# Mutations in a minibinder against a MerR family transcriptional regulator

Target, a MerR family regulator from Actinomycetes (possibly a single domain): MDPRLGIGDLAARCGVATHVLRHWEDVGLLSPAARVSGRRRYDESHVARVVMIQRGKAAGMSLEQLGRMFDASGVAERRAVLAEQHAKLDERIRAAQESKRLVDHALSCEAPDFVECPHFQRLVAELSVSSRTG

Starting binder, 85 residues: SREYEQMIAGLTKEDLLLDAIADRAPELSPEEVRALLDAVEAKLRGIQAFLEEEGKEYFTPEEYHFFESWINSLLDDIETAKAEL

The predicted pose of the binder on its target:
């Protein structure tokens, strides 16, 4: 590949600040294709790498998880990282559903103030006792 | 913080300026290129001094090390460019 992009060009191309690209390099997620007169040069594979980092972050992956995925030697290891994130997303969905159930009860309560509603108080007690993690 | 944003802006400016110097170097004498590189180096040394003297007051350890690494990388780039003159 012919590495023609400077860090400013890569940043502009991907809609990412240059200091963010520097940070990703510092933590091992990105490295330039070459140095020319002391300056970092990048190519289209780096554009693709930046896009993959952006998409992974949008899916809630940490930079550490992304590093493990990029460093993976095979499909099984990459699938393991994705399985971890899938489980985290399932737990977030379950937690959100429980929160919605609490609001649904509060909205349907006939007491003058929902905090005095026995159904609402019982639901809060159930949620406080369950083995729920954030 | 204001100090965090000023550091980002300052280092970004010098980073991009080094790219501009490299791009225009064929149009300049070695003496002109060295003078521009010296000016950038002087600014980086000033930023480095600020980081060393006050950075722990304003930045987390992670931010401090990030800025330190960035500064050192730019100073290395300058030394490489000077060696090619």
């Amino acid at each position: 590949m012919d590495p023609r992009l400077g860090i400013g060009d890569l940043a502009a191309r991907c809609g990412v600040a240059t200091h963010v690209l520097r940070h990703w390099e510092d933590v091992g997620l990105l490295s330039p294709a070459a140095r020319v007169s002391g300056r970092r040069r990048y190519d289209e594979s780096h554009v693709a790498r930046v896009v993959m980092i952006q998409r992974g972050k949008a899916a809630g992956m940490s930079l550490e998880q992304l590093g493990r995925m990029f460093d993976a030697s095979g499909v099984a290891e990459r699938r393991a990282v994705l399985a971890e994130q899938h489980a985290k997303l399932d737990e977030r969905i379950r937690a959100a559903q429980e929160s919605k159930r609490l609001v649904d009860h509060a909205l349907s309560c006939e007491a003058p103030d929902f905090v005095e509603c026995p159904h609402f108080q019982r639901l809060v007690a159930e949620l406080s006792v369950s083995s729920r993690t954030g | 913080s204001r100090e965090y944003e000023q550091m980002i802006a300052g280092l970004t400016k010098e980073d991009l300026l080094l790219d501009a110097i490299a791009d225009r170097a064929p149009e300049l004498s070695p003496e002109e290129v060295r003078a521009l590189l010296d000016a950038v180096e002087a600014k980086l040394r000033g930023i480095q001094a600020f980081l060393e003297e006050e950075g722990k007051e304003y930045f987390t350890p992670e931010e401090y090390h990030f800025f330190e690494s960035w500064i050192n990388s730019l100073l290395d780039d300058i030394e490489t460019a000077k060696a090619e003159l």

The target site combined a helical surface, including H19, R22, H23 and D26, with strands and a loop bearing R35, S37, G38, R39, R40 and R41. The binder met it with helices 1 and 3. All structures and binding effects here came from computation, without experimental measurement. Each round mutated the working design, the best obtained so far, and was judged against it.

## Round 1: S69N and D77M

With S69N and D77M, the binder was far less likely to bind, by the model. On helix 3, S69 had hydrogen-bonded to target D26, while D77 had formed salt bridges with target R35, R39 and R40. The variant could not be placed reliably. Losing the charge may have mattered, but the two effects were not separated.

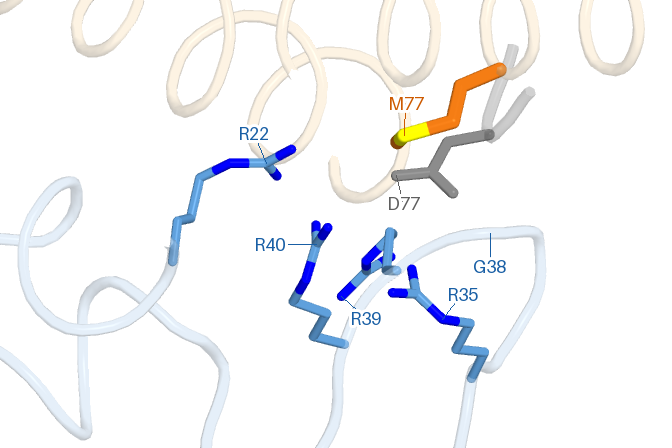
D77M, with the old side chain in gray, the new in orange, and target R22, R35, G38, R39 and R40 in blue. The close-ups each come from a single predicted structure, whose polar contacts are dashed; only those that persist from model to model count as bonds in the text.

## Round 2: Y4N and I8L

The modelled interaction got weaker with Y4N and I8L in helix 1. Y4 had grazed target H19, whereas asparagine made no lasting contact. Leucine at position 8 still rested against that histidine, as isoleucine had. The pair may have covered the ring less well, although neither mutation could be blamed individually.

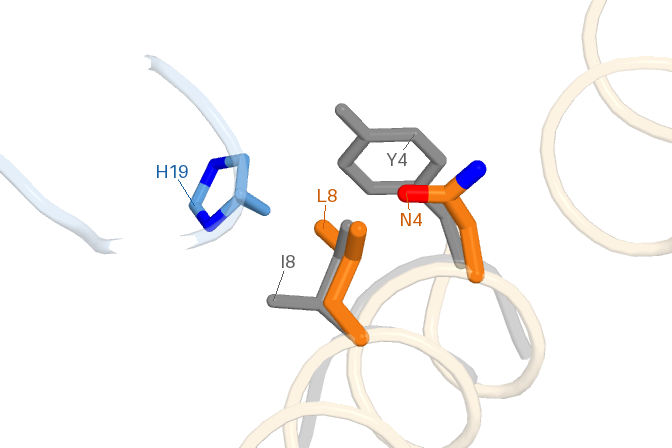
Y4N and I8L beside target H19.

## Round 3: L16Y and F66L

Combining L16Y and F66L made the modelled interaction much weaker. L16 in helix 1 had only brushed target G8 and T18, while F66 in helix 3 had lain against target H19, R22 and H23. No dependable binding arrangement remained, perhaps through crowding by tyrosine, loss of aromatic packing, or both.

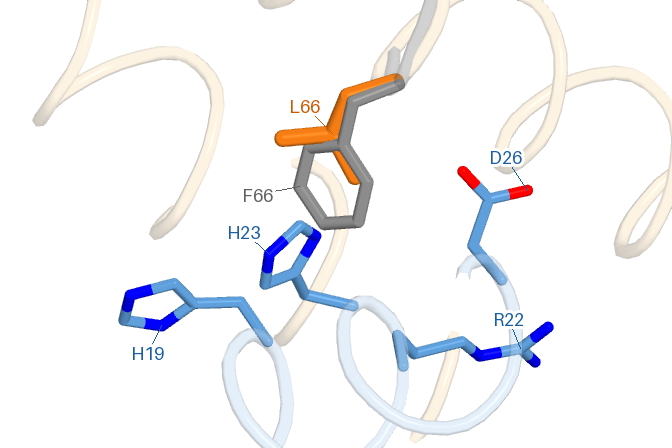
F66L superimposed on the earlier pose, with target H19, R22, H23 and D26.

## Round 4: L74E

L74E made the binder more likely to bind, by the model. The helix 3 leucine had made only marginal contact with target R22 and R39, and glutamate formed salt bridges with both. A carboxylate presumably suited these positive neighbours better than a hydrocarbon did. L74E was carried into the working design.

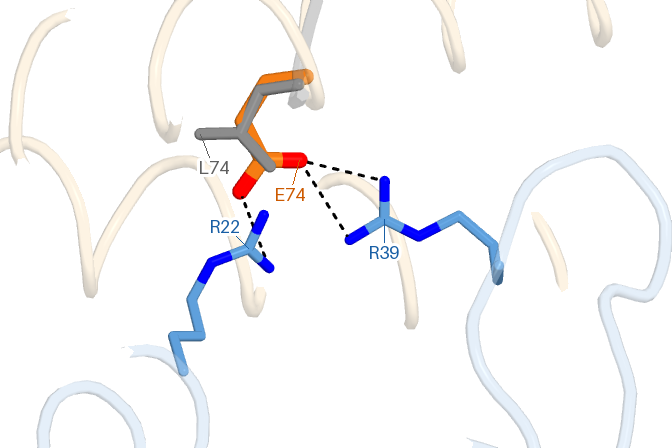
L74E with target R22 and R39.

## Round 5: D77Y

After D77Y, the modelled interaction was weaker. Aspartate's salt bridges to target R35 and R39 gave way to tyrosine packing against G38 and R39 and a hydrogen bond to the S37 backbone. Binder A22 also gained contact with target R39, while binder E84 lost its hydrogen bond to target S37. In this background, the gains apparently did not repay the losses.

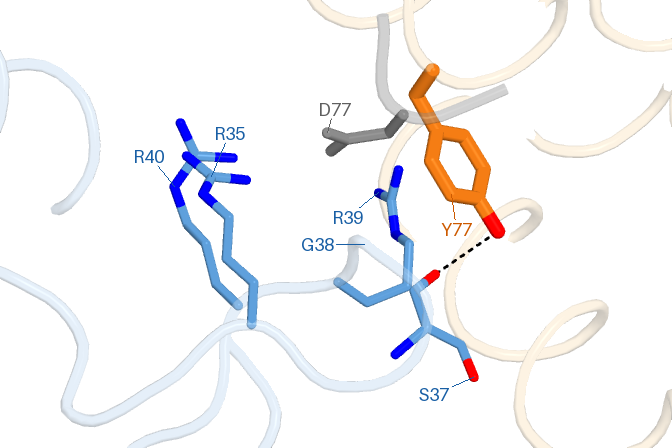
D77Y among target R35, S37, G38, R39 and R40.

## Round 6: Q6A

Q6A left the modelled interaction essentially unchanged. Neither glutamine nor alanine at this helix 1 position engaged the target consistently, which probably explains the tolerance. The working design kept Q6.

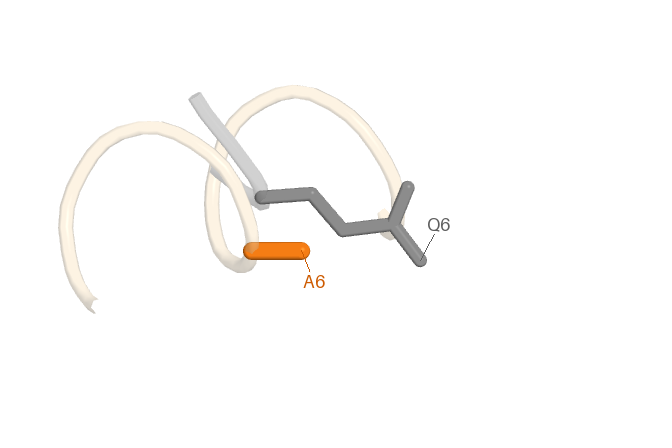
Q6A, with no target residue near enough to draw.

## Round 7: D19Y

By the model, D19Y made binding far less likely. The helix 1 aspartate had formed a salt bridge with target R39, and the tyrosine variant had no reliable placement. A bulky, neutral ring probably matched neither the space nor the charge there.

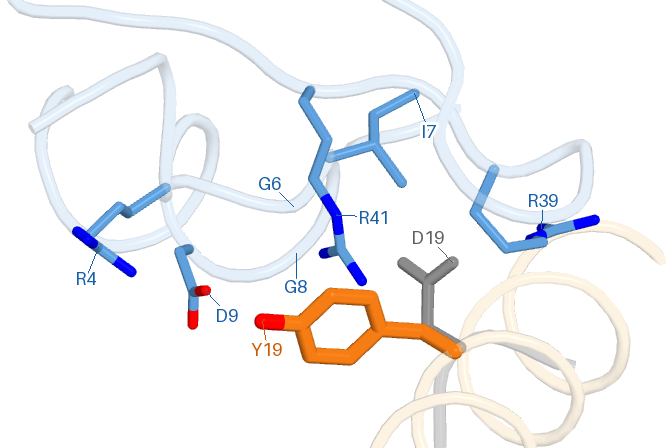
D19Y overlaid on the earlier pose, near target residues including G6, I7, G8, R39 and R41.

## Round 8: F66Y

F66Y weakened the modelled interaction. Phenylalanine had packed against target R22 and H23, whereas tyrosine hydrogen-bonded to the backbone of target H19. Accommodating the hydroxyl may have drawn the ring away from more useful packing.

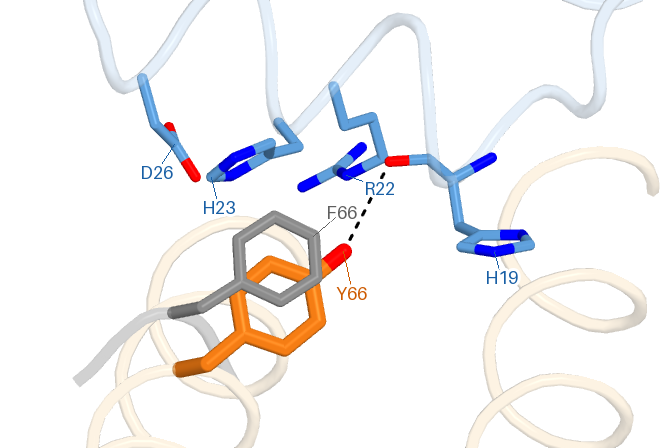
F66Y facing target H19, R22, H23 and D26.

## Round 9: D19E and F66M

The variant carrying D19E and F66M was much less likely to bind, by the model. D19 had paired with target R39, and F66 had leaned on target R22 and H23. The mutations preserved charge and hydrophobicity, respectively, yet left the binder's position uncertain. Shape therefore seemed to matter, though this round did not show at which position.

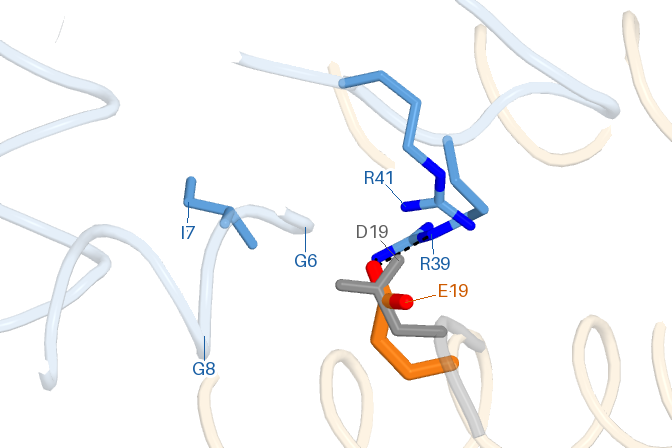
D19E with target G6, I7, G8, R39 and R41.

## Round 10: W70Q

The modelled interaction became far weaker with W70Q. The helix 3 tryptophan had covered target H19 and R22, and no trustworthy complex emerged without it. An indole offers histidine and arginine a broad, flat surface, which glutamine probably could not replace.

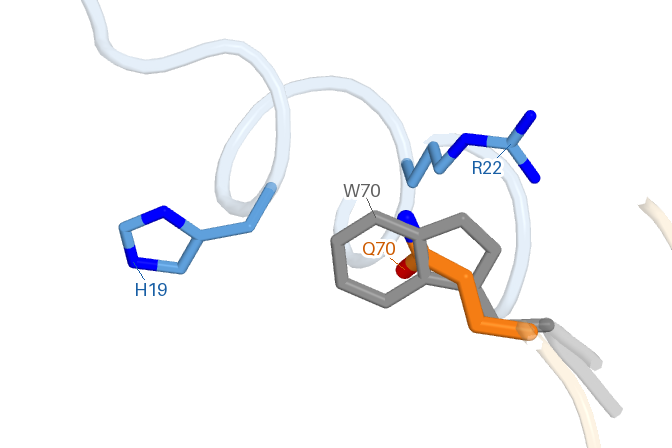
W70Q beside target H19 and R22.

## Round 11: A35R

With A35R, the binder was about as likely to bind as before, by the model. This helix 2 position made no persistent target contact with either side chain, so the added charge presumably lay too far away to matter. The mutation was not retained.

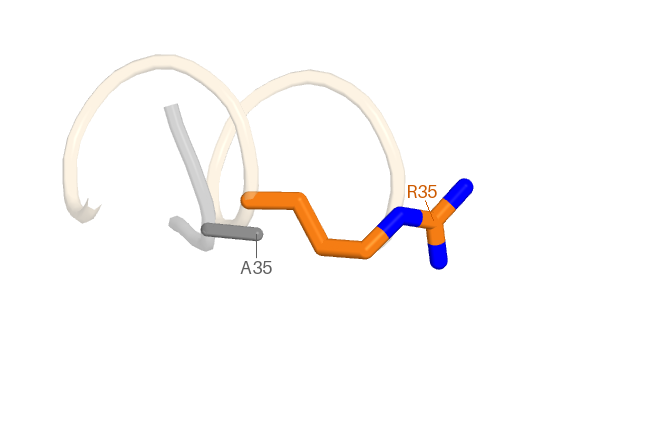
A35R, with no target residue within drawing distance.

## Round 12: S69F

S69F greatly weakened the modelled interaction. In the working design, S69 no longer held a stable target contact. Phenylalanine packed against target D26, and binder D77 gained a salt bridge to target R40. These gains did not explain the result, although a large nonpolar ring beside a carboxylate could carry a cost in crowding or lost hydration.

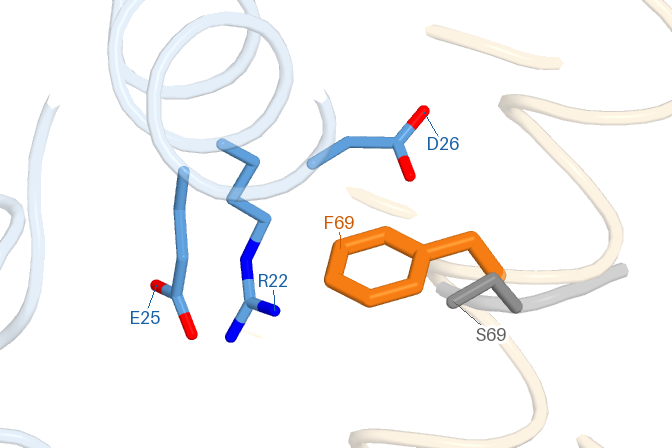
S69F near target R22, E25 and D26.

## Round 13: L18R and E84M

Together, L18R and E84M made binding far less likely in the model. L18 in helix 1 had rested on target R39, and E84 at the end of helix 3 had packed against and hydrogen-bonded to target S37. The variant lacked a well-defined binding mode. Repulsion between arginines was a plausible cause, but E84M could also have contributed.

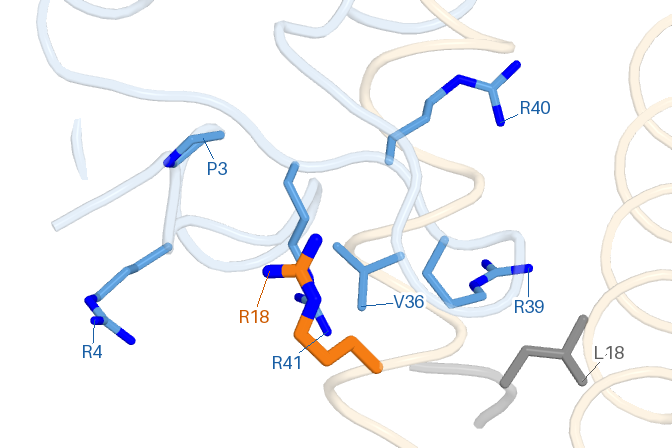
L18R superimposed on the earlier pose, with target P3, R4, V36, R39, R40 and R41.

## Round 14: D19E

On its own, D19E made the modelled interaction much weaker. Glutamate kept the salt bridge to target R39, added packing against it and formed another bridge to target R41, so the contacts did not account for the decline. Together with D19Y, this suggested a need for aspartate's short reach. D19E could also have sufficed for the loss in round 9.

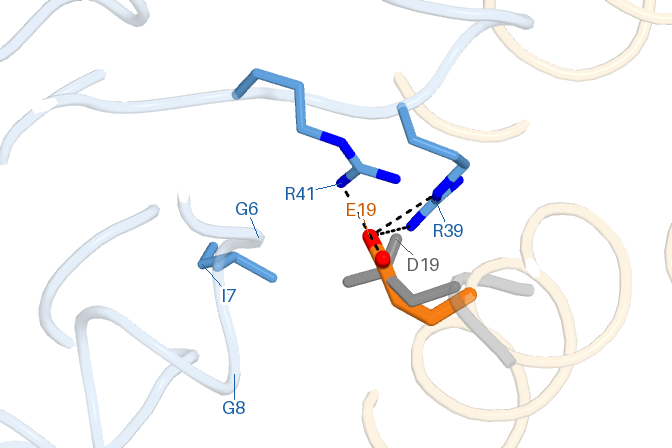
D19E beside target G6, I7, G8, R39 and R41.

## Round 15: D15E and D77Y

The modelled interaction got stronger with D15E and D77Y. On helix 1, E15 kept aspartate's salt bridge to target R22 and its backbone hydrogen bond with R39. It gave up the R39 salt bridge, but packed against target I7 and hydrogen-bonded to T18. At position 77, bridges to target R35 and R39 were lost, and the ring lay against G38 and R39. Binder D19 and A22 gained packing with target R39, while binder E84 lost its hydrogen bond to target S37.

Because D77Y alone had been unfavorable, the longer reach of E15 probably supplied the benefit, either independently or together with the tyrosine. Both mutations joined L74E in the working design.

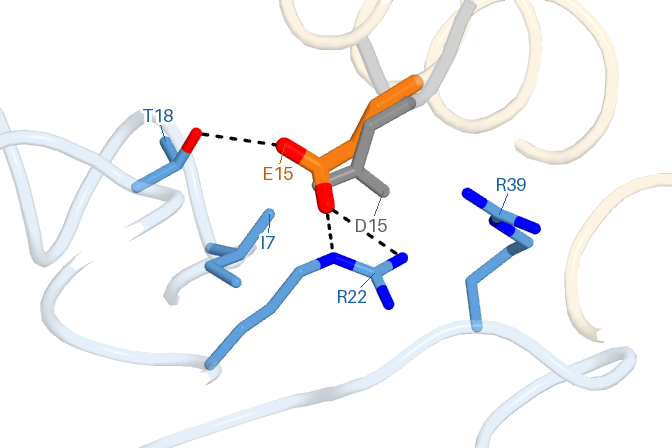
D15E with target I7, T18, R22 and R39.

## Round 16: D19Y

In the updated working design, D19Y left the binder far less likely to bind, by the model. D19 had both packed against and formed a salt bridge with target R39. As in round 7, the variant could not be positioned with confidence, suggesting that a small acid was still needed.

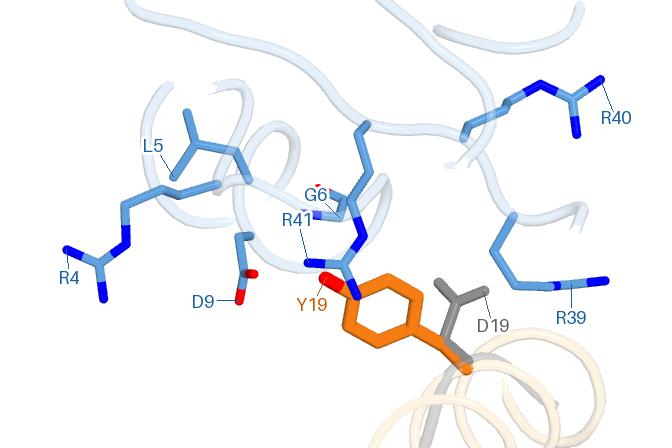
D19Y overlaid on the earlier pose, near target residues including G6, D9, R39, R40 and R41.

## Round 17: S73E

S73E strengthened the modelled interaction. The helix 3 serine had scarcely reached target R22, whereas glutamate formed salt bridges with target R22, R35 and R40. Its length and charge may have restored some of the pairing surrendered with binder D77. The working design took up S73E.

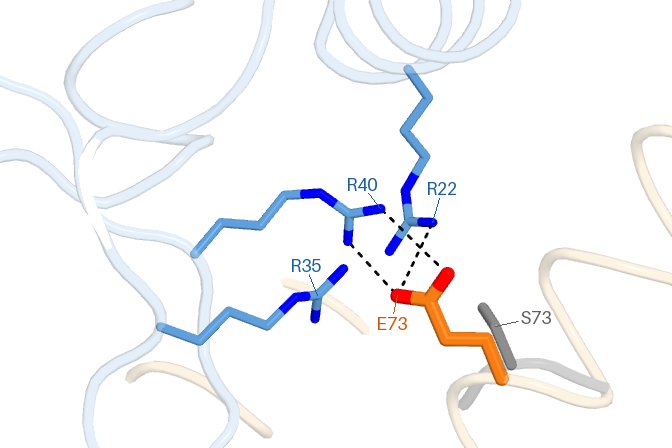
S73E among target R22, R35 and R40.

## Round 18: F66L and Y77V

Binding became less likely, by the model, with F66L and Y77V. Leucine lost the contacts that F66 had made with target H19, R22 and H23. Valine still touched target G38 but, unlike Y77, missed R39. Both smaller side chains seemed to cover less of the target, although their separate costs were unknown. Neither was kept.

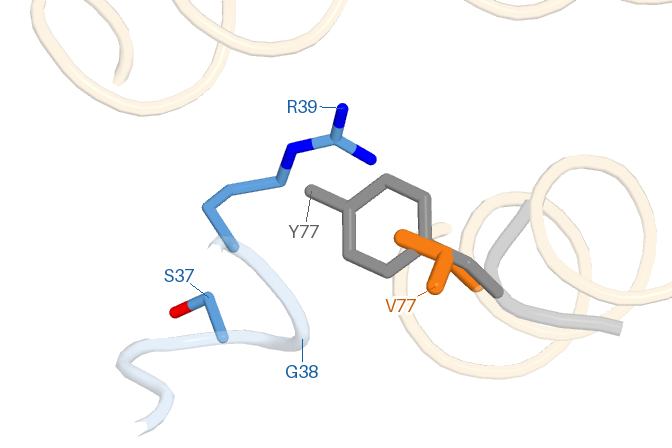
Y77V beside target S37, G38 and R39.

## The final design

The best design overall carried D15E, S73E, L74E and D77Y. By the model, it was far more likely to bind than the starting binder, and its interface was predicted with confidence.

Final sequence: SREYEQMIAGLTKEELLLDAIADRAPELSPEEVRALLDAVEAKLRGIQAFLEEEGKEYFTPEEYHFFESWINEELDYIETAKAEL

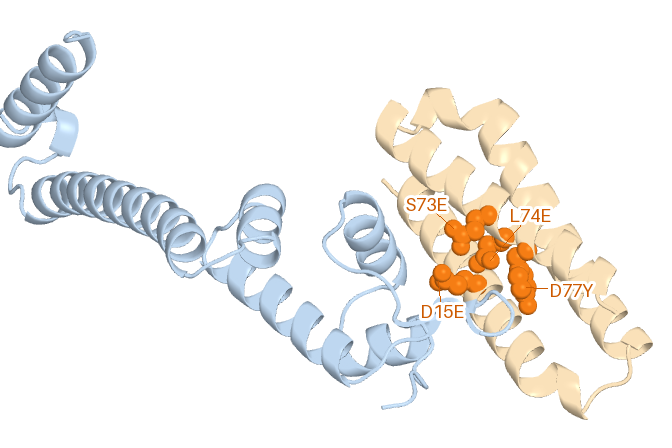
The whole final complex, with the target in pale blue, the binder in pale orange and side chains that differ from the start as orange spheres.

## What the target wanted from a binder

The predictions favored acidic side chains of suitable length facing the target's arginines. Glutamate suited binder positions 15, 73 and 74, all of which paired with target R22, with E73 also reaching R35 and R40, and E74 reaching R39. Binder position 19 favored aspartate against target R39. Binder D23 paired with target R41 but was never varied.

Packing complemented these charges. Binder I8, F66 and W70 covered the target helix around H19, with phenylalanine and tryptophan preferred over the replacements tried. Binder L18, A22 and Y77 lay against target R39, although the tyrosine was accepted only alongside E15.

The predictions argued against lengthening or neutralizing binder D19, adding a hydroxyl to F66, removing the ring of W70 or placing a bulky ring at position 69. Leucine at 66 and arginine at 18 were also suspect, though tested only in pairs. Mutations away from the interface, at 6 and 35, offered no predicted benefit.